Student: The target is a YhcH/YjgK/YiaL family protein from Bacillota.

Target sequence: MIFSNIETGEAIEKKYTEPVVRAIRYLQEHQHEFALMETGIYPIEGDDFFVQVFDVTTRDKEEARPEVHRKYVELHYSVEGKERIGFAVDLGKNTVTETLLETKDAIFYAEVNREVELVLEPGDYAIFFPEDVHRPIWEHGGRAAIRRVVIKINEAIL

Starting binder: MYEFKDKKIEKSFKDFLKNKYGLPAEIISEIMKSLKNNAEVFKEQEGDATEEDILIVLQARAEKLGKAAKEALKEYKAQ

Predicted starting complex, target first:
């Protein structure tokens, strides 16, 4: 898991693989456009690298389910508003509540142990690899509409 | 395309826009299309949104439009 901001000035080319660097550079390049873009799915490299821009209403913790994805790395970026995202290291001990690997590339869990809360503000991003449990769209300061970007990277191209 | 689970809610909302605020059918159609496109992206990734969640998004978008129109008018008058 990576939690950072597009304005840190860090040398990301020395830290991360090319596809991860490309995703962060995409955020930096388009940071002033996302609020004005039509919501939708934007393929960059077919199914291997694509961008989702959409609005959601944040949810109570109980409605925000912890999940993992096996095929895709997910980069979450805040455009407008605040999103709380829970993070936990997956040690294979969580109780599965639902498995939707073929339809949604997702496994959902009940409770997760040692969950860390991240609060994403505009400009912040968090990257979850296939082994990272995350609980997205969790409210911070109440139920509100937010705009977010999700970049999906096929783990096969990392 | 996203479909409302309760079509009476969708119809009531369209009727509200038309009958109380006098919005043209073309504008109502574009509002609903845009909202449904957004809800479809959400559904594909996060599961179904409630009708309340969809209306909260609409409320936020309408507030942004109102603010943008005010700023555009101020900018025009400053020329």
């Amino acid at each position: 898991m990576i939690f950072s901001n597009i304005e840190t000035g860090e040398a990301i080319e020395k830290k991360y693989t090319e596809p991860v660097v490309r995703a962060i550079r995409y955020l930096q390049e388009h940071q002033h456009e996302f609020a004005l873009m039509e919501t939708g799915i934007y393929p960059i490299e077919g199914d291997d690298f694509f961008v989702q821009v959409f609005d959601v209403t944040t949810r109570d913790k109980e409605e925000a389910r912890p999940e993992v994805h096996r095929k895709y790395v997910e980069l979450h970026y805040s455009v407008e508003g605040k999103e709380r995202i829970g993070f936990a290291v997956d040690l294979g001990k969580n109780t599965v509540t639902e498995t939707l690997l073929e339809t949604k590339d997702a496994i959902f869990y009940a409770e997760v142990n040692r969950e860390v809360e991240l609060v994403l503000e505009p400009g912040d991003y968090a990257i979850f690899f296939p082994e990272d449990v995350h609980r997205p769209i969790w409210e911070h300061g109440g139920r509100a509409a937010i705009r977010r970007v999700v970049i999906k990277i096929n783990e096969a191209i990392l | 395309m996203y479909e409302f689970k309760d079509k009476k809610i969708e119809k009531s909302f369209k009727d509200f826009l038309k009958n109380k605020y006098g919005l043209p059918a073309e504008i109502i159609s574009e509002i609903m299309k845009s909202l449904k496109n957004n809800a479809e992206v959400f559904k594909e990734q996060e599961g179904d949104a409630t009708e309340e969640d969809i209306l909260i998004v609409l409320q936020a978008r309408a507030e942004k439009l109102g603010k943008a129109a005010k700023e555009a008018l101020k900018e025009y008058k400053a020329q």

All structures and binding outcomes here are predictions from modelled complexes, not measurements.

The first variant changes V to L at position 41 and E to S at position 44, in the binder's second helix. V41 rests on target G40 and F54, while E44 has no steady partner. Is this an improvement?

Tutor: No, predicted binding is on par. L41 additionally reaches target I41, and S44 grazes target K104, to no evident benefit. The starting binder remains the working design.

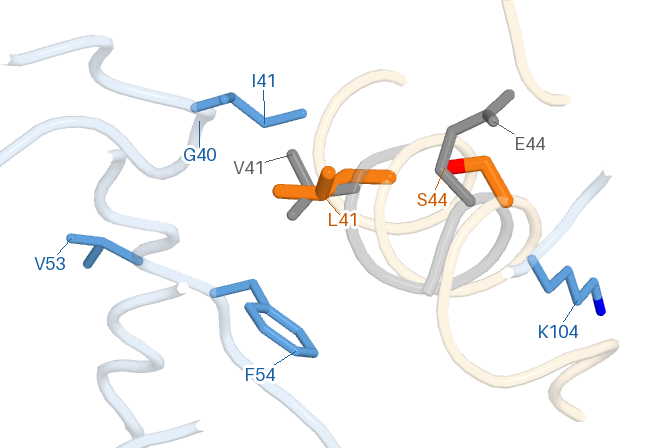
V to L at position 41 and E to S at position 44 near target G40, I41, F54 and K104, with old side chains gray, new ones orange and target residues blue. The close-ups each come from a single predicted structure, whose polar contacts are dashed; the description keeps to bonds found in a majority of the models.

Student: In the same helix, N38 lies against target T39 and D55 and hydrogen-bonds to the D55 backbone. Could N to L at position 38 weaken the interaction?

Tutor: Yes, it is predicted to weaken it, and no reliable pose emerges. Leucine may be too bulky and greasy for this polar spot.

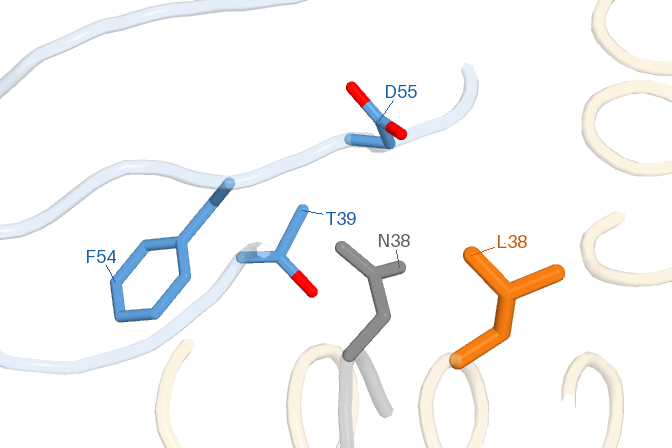
N to L at position 38, beside target T39, F54 and D55.

Student: Binder F42 touches target F54 and V56, while R61, in the third helix, forms a salt bridge with target D55. Would F to S at position 42 with R to K at position 61 mature affinity?

Tutor: No, predicted affinity erodes, and the binder's placement is uncertain. Serine gives up the ring's packing surface, and lysine has fewer hydrogen-bonding options than arginine. Either could be responsible.

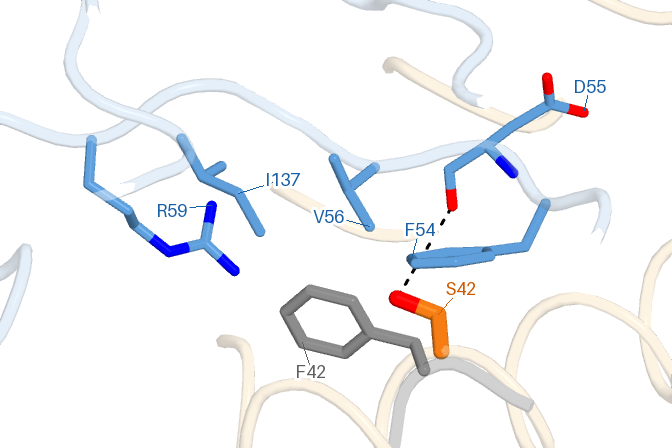
F to S at position 42, near target F54, V56, R59 and I137.

Student: I56, in the binder's third helix, leans on target T57 and A145. Should I to K at position 56 be avoided?

Tutor: No, it boosts predicted binding and joins the working design. K56 still touches T57, though it sits near the like charge of target R143. Binder Q45 gains a hydrogen bond to target E74 and contact with V150, while backbone hydrogen bonds to target R59 and T57 disappear. These mixed changes don't clearly explain the gain.

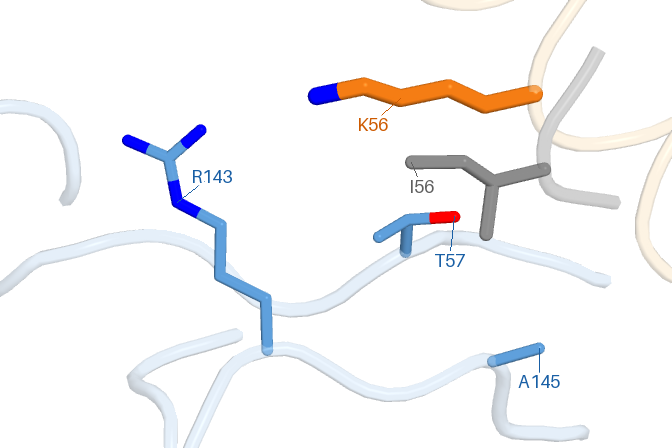
I to K at position 56, beside target T57, R143 and A145.

Student: Binder V41 now meets target G40, Q52 and F54. Is V to L at position 41, on its own, an upgrade?

Tutor: No, it's a predicted downgrade. Leucine trades target Q52 for I41, and binder Q45 loses its hold on target Q52 and F54. Leucine's shape may unsettle this patch, despite contacts gained elsewhere.

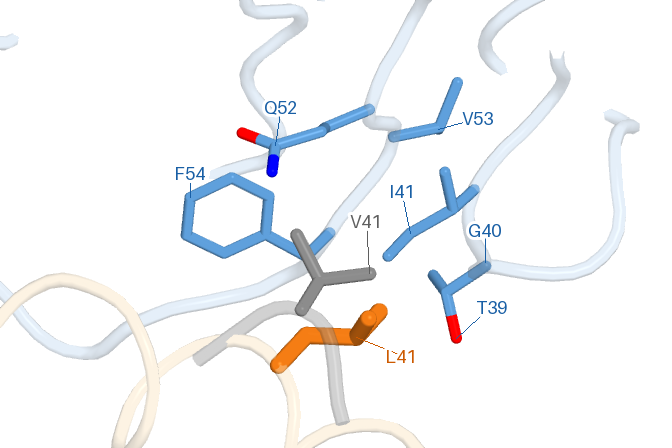
V to L at position 41, among target G40, I41, Q52 and F54.

Student: Binder E44 only brushes target I41 and Q52. Is E to H at position 44 an improvement over the working design?

Tutor: No, it's on par in the predictions and isn't kept. Histidine settles against target I41, but this position seems too peripheral for that to matter.

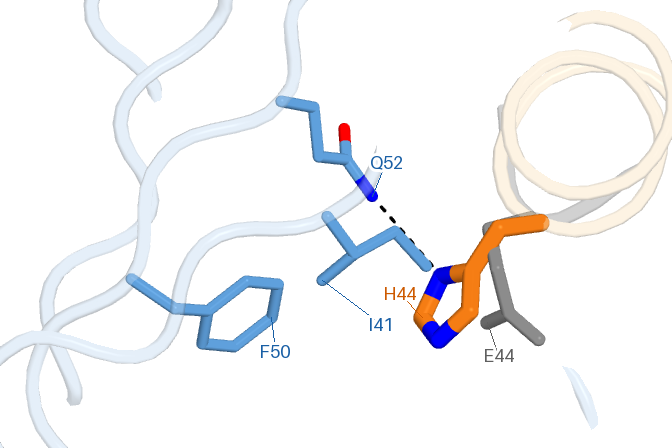
E to H at position 44, near target I41, F50 and Q52.

Student: Binder N38 now nestles among target T39, F54 and D55, hydrogen-bonding to T39 and the D55 backbone. Could N to V at position 38 weaken the interaction?

Tutor: Yes, it is expected to weaken it greatly, with no dependable pose. Valine is compact, but it may cover polar target groups while offering no polarity in return.

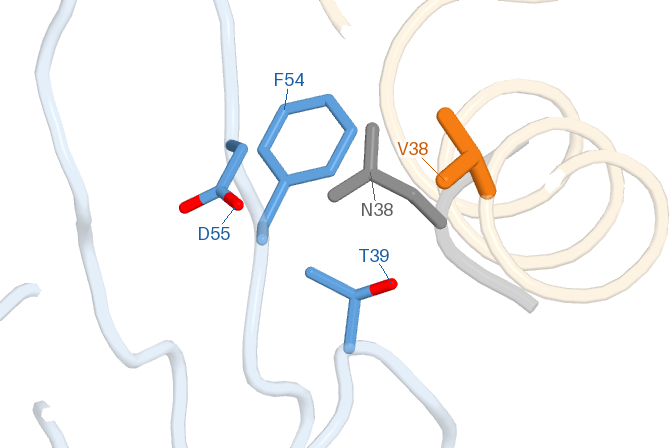
N to V at position 38, beside target T39, F54 and D55.

Student: Would N to I at position 38, replacing the same hydrogen-bonded asparagine, count as affinity-maturing?

Tutor: No, computed affinity erodes sharply, and the binder can't be placed with confidence. Isoleucine probably shares valine's mismatch with the polar surroundings and adds bulk.

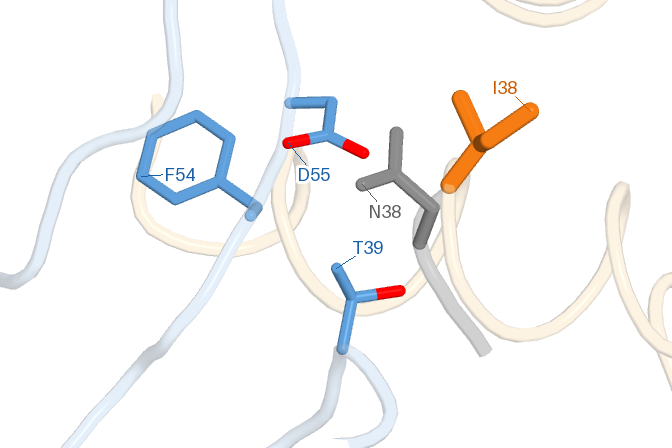
N to I at position 38 near target T39, F54 and D55, with the variant laid onto the earlier design's pose.

Student: Binder F42 now rests on target V56, and E44 skims target I41 and Q52. Should F to M at position 42 with E to L at position 44 be avoided?

Tutor: Yes, predicted binding drops, and the pose is unresolved. Flexible methionine may be a poor substitute for a flat ring, although the leucine could also contribute.

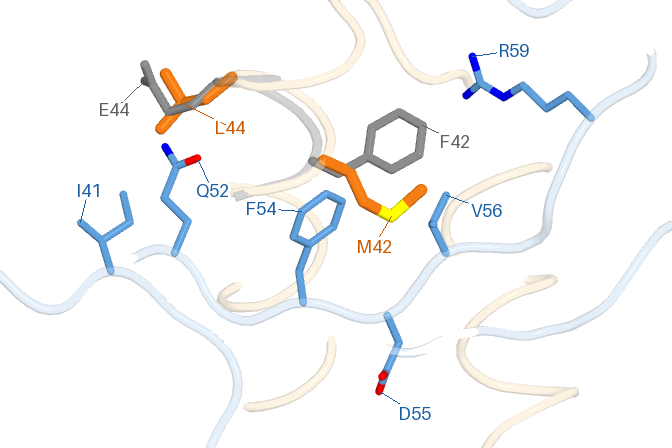
F to M at position 42 and E to L at position 44, near target I41, Q52, F54 and V56.

Student: E46, in a binder loop, pairs with target R59, touches I137 and lies near the like-charged E67. Binder V57, in the third helix, contacts target D55. Is E to M at position 46 with V to A at position 57 an upgrade?

Tutor: No, it's a large predicted downgrade, without a trustworthy pose. Methionine cannot form the salt bridge and alanine offers less packing, so both may cost something.

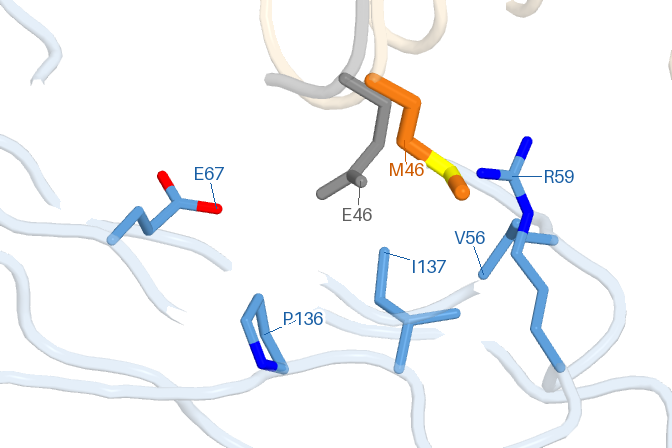
E to M at position 46, near target R59, E67 and I137.

Student: Is N to E at position 38 an improvement over the asparagine that bonds to target T39 and D55?

Tutor: No, the prediction is a big step backward. No clear pose results, but a longer, negative side chain would plausibly be repelled by target D55.

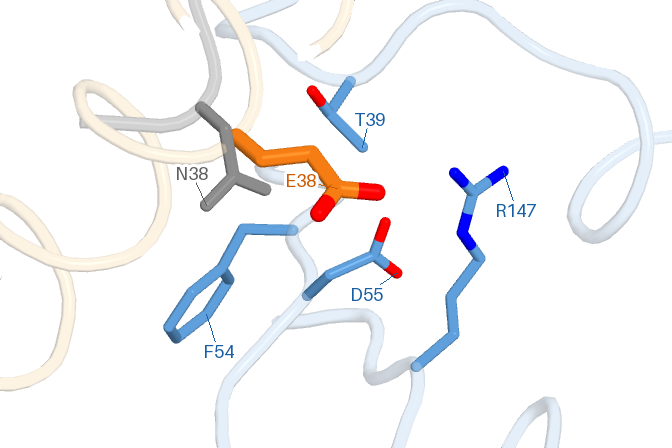
N to E at position 38 near target T39, D55 and R147, with the variant laid onto the earlier design's pose.

Student: Binder F42 touches target V56, while R61 hydrogen-bonds to target T39 and pairs with D55, close to R147. Could F to A at position 42 with R to E at position 61 weaken the interaction?

Tutor: Yes, it is predicted to weaken it severely, leaving the pose in doubt. Alanine removes the ring, and glutamate could turn attraction to target D55 into repulsion. Their effects can't be separated here.

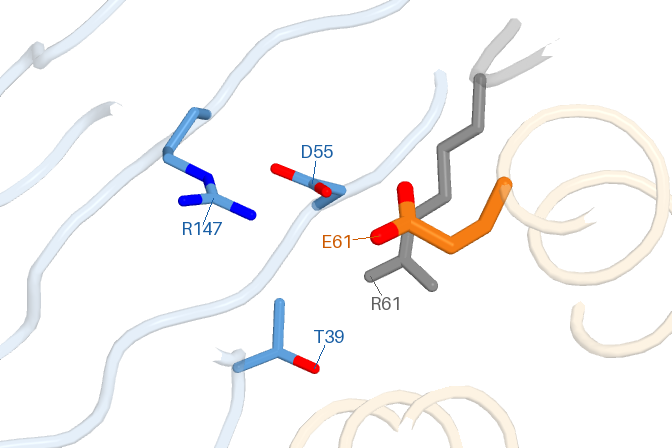
R to E at position 61, near target T39, D55 and R147.

Student: Would R to Y at position 61 alone, replacing that partner of target T39 and D55, mature affinity?

Tutor: No, modelled affinity erodes. Tyrosine lies against both residues but has no charge to pair with D55. Losing that salt bridge likely hurts, even though binder K64 forms its own with target D55.

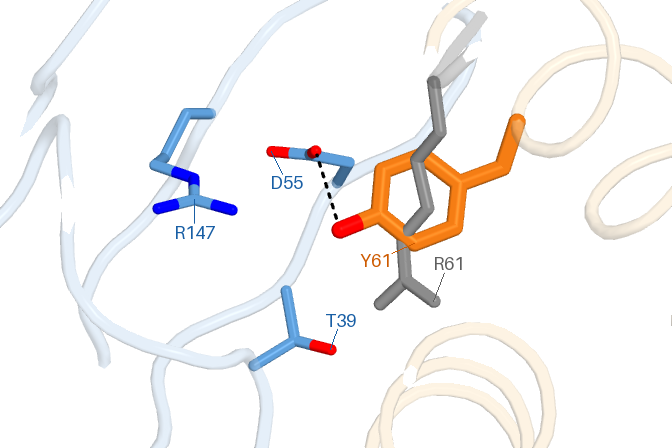
R to Y at position 61 near target T39, D55 and R147, with the old binder laid onto the new pose.

Student: Binder N38 bonds to target T39 and D55, and binder E46 pairs with target R59. Should N to R at position 38 with E to I at position 46 be avoided?

Tutor: Yes, expected binding drops steeply, and no convincing pose appears. Arginine may be too long for its site, and isoleucine forfeits the charge pair, but neither edit is isolated.

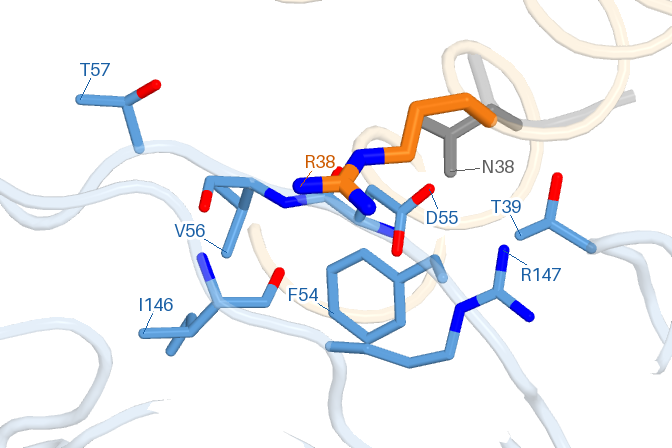
N to R at position 38 near target T39, F54, D55 and R147, with the variant laid onto the earlier design's pose.

Student: S34, in the binder's second helix, makes only glancing contact with target E38 and T39. Is S to L at position 34 an upgrade?

Tutor: No, it's a major predicted downgrade, with no settled pose. Such light contacts don't explain the size of the loss, though a large nonpolar group may fit badly beside target E38.

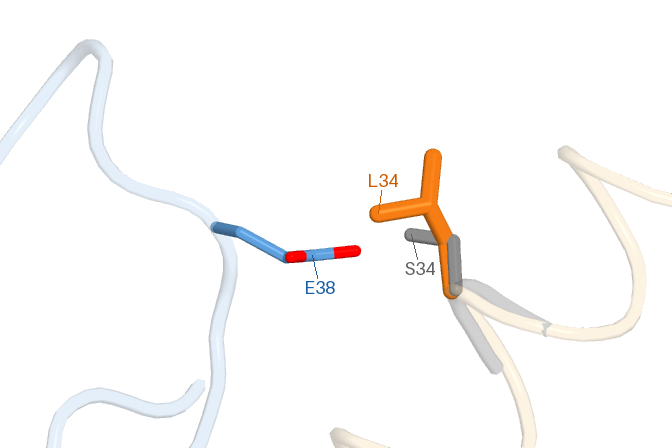
S to L at position 34, beside target E38.

Student: What about N to T at position 38, where the binder's asparagine touches target F54 and bonds to T39 and D55? Is that an improvement?

Tutor: Yes, a large predicted improvement, and it enters the working design. T38 sits against target T39 and D55 without the old hydrogen bonds, and the pose shifts. Binder N37 now hydrogen-bonds to target T39, and binder V41 moves from target G40 and Q52 onto T39. Asparagine's bonds therefore look dispensable. Since similarly shaped valine fares so poorly, being both small and polar may be what counts.

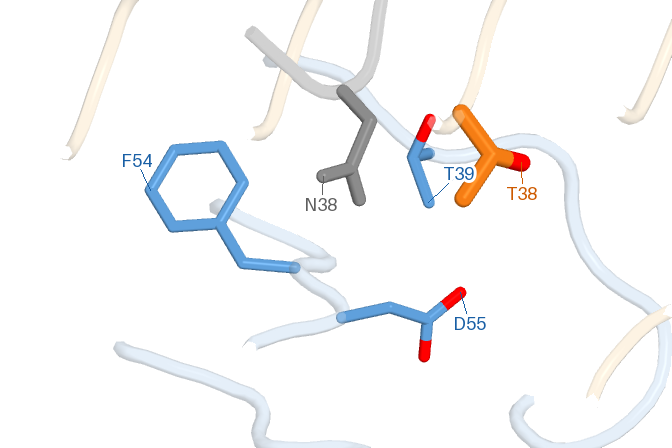
N to T at position 38, beside target T39, F54 and D55.

Student: Binder V41 now touches target T39 and F54, and binder F42 touches target V56 and T57. Could V to F at position 41 with F to Y at position 42 weaken the interaction?

Tutor: Unlikely; the pair is predicted to strengthen it, and both edits are carried forward. F41 spreads across target T39, G40, I41, Q52 and F54. Y42 lies on target F54 and V56 and hydrogen-bonds to the T57 backbone. Broader coverage of the strands and the new bond may both help, so neither edit gets sole credit.

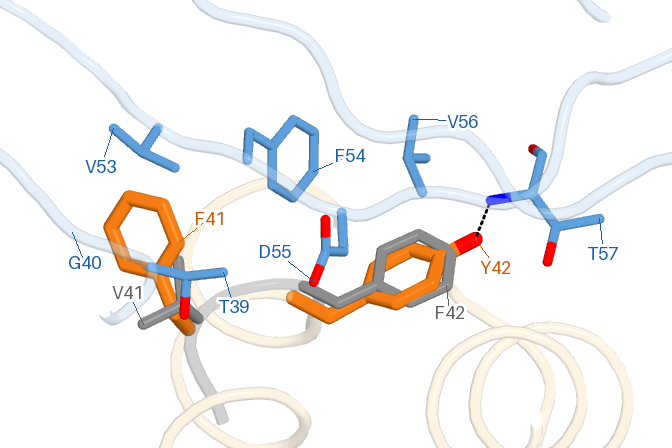
V to F at position 41 and F to Y at position 42, near target T39, G40, F54, V56 and T57.

Student: With that ring covering the patch around target G40 and F54, would F to Y at position 41 mature affinity?

Tutor: No, predicted affinity erodes heavily, and the pose becomes unreliable. Tyrosine adds only a hydroxyl, which may be crowded or buried without a partner. The working design keeps F41.

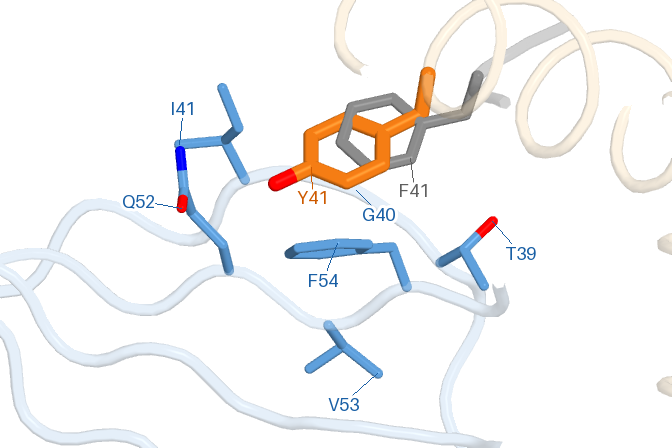
F to Y at position 41, among target T39, G40, I41, Q52 and F54.

Student: Which design comes out best overall?

Tutor: The one combining I to K at position 56, N to T at position 38, V to F at position 41 and F to Y at position 42. It is predicted to bind far better than the start, with a confidently modelled interface.

Final sequence: MYEFKDKKIEKSFKDFLKNKYGLPAEIISEIMKSLKNTAEFYKEQEGDATEEDILKVLQARAEKLGKAAKEALKEYKAQ

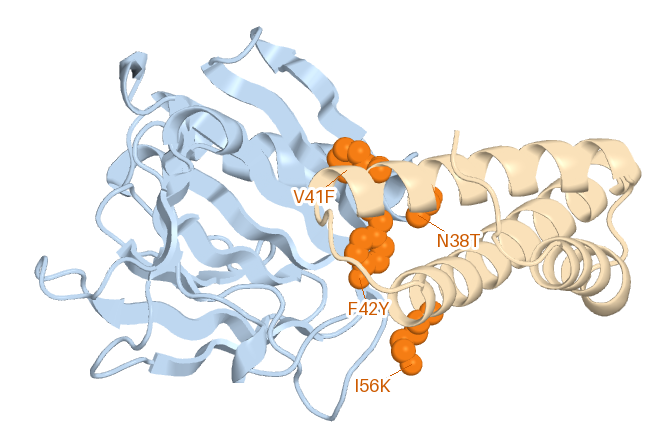
The whole final complex, with the target pale blue, the binder pale orange and side chains that differ from the start as orange spheres.

Student: So what does this target want from a binder?

Tutor: The predictions favor a second helix that lays aromatic rings across the target's strands around F54: phenylalanine at binder position 41, together with tyrosine at 42 reaching the target's T57 backbone. They also favor small polar residues nearby, especially threonine at 38 against target D55, and serine at 34, which ends up hydrogen-bonded to target E38.

Around that core, the favored design pairs binder R61 with target D55, binder E46 with target R59, binder D53 with target R143 and binder K64 with target E80, though only R61 is probed alone. Lysine is preferred over isoleucine at binder position 56 for unclear reasons, and position 44 seems to offer little.

The predictions argue against nonpolar or long, charged residues at binder position 38, leucine at 34, leucine or tyrosine at 41, and tyrosine at 61. Removing the ring at 42, the charge at 46 or the bulk at 57 also looks unfavorable, but that evidence comes only from paired edits.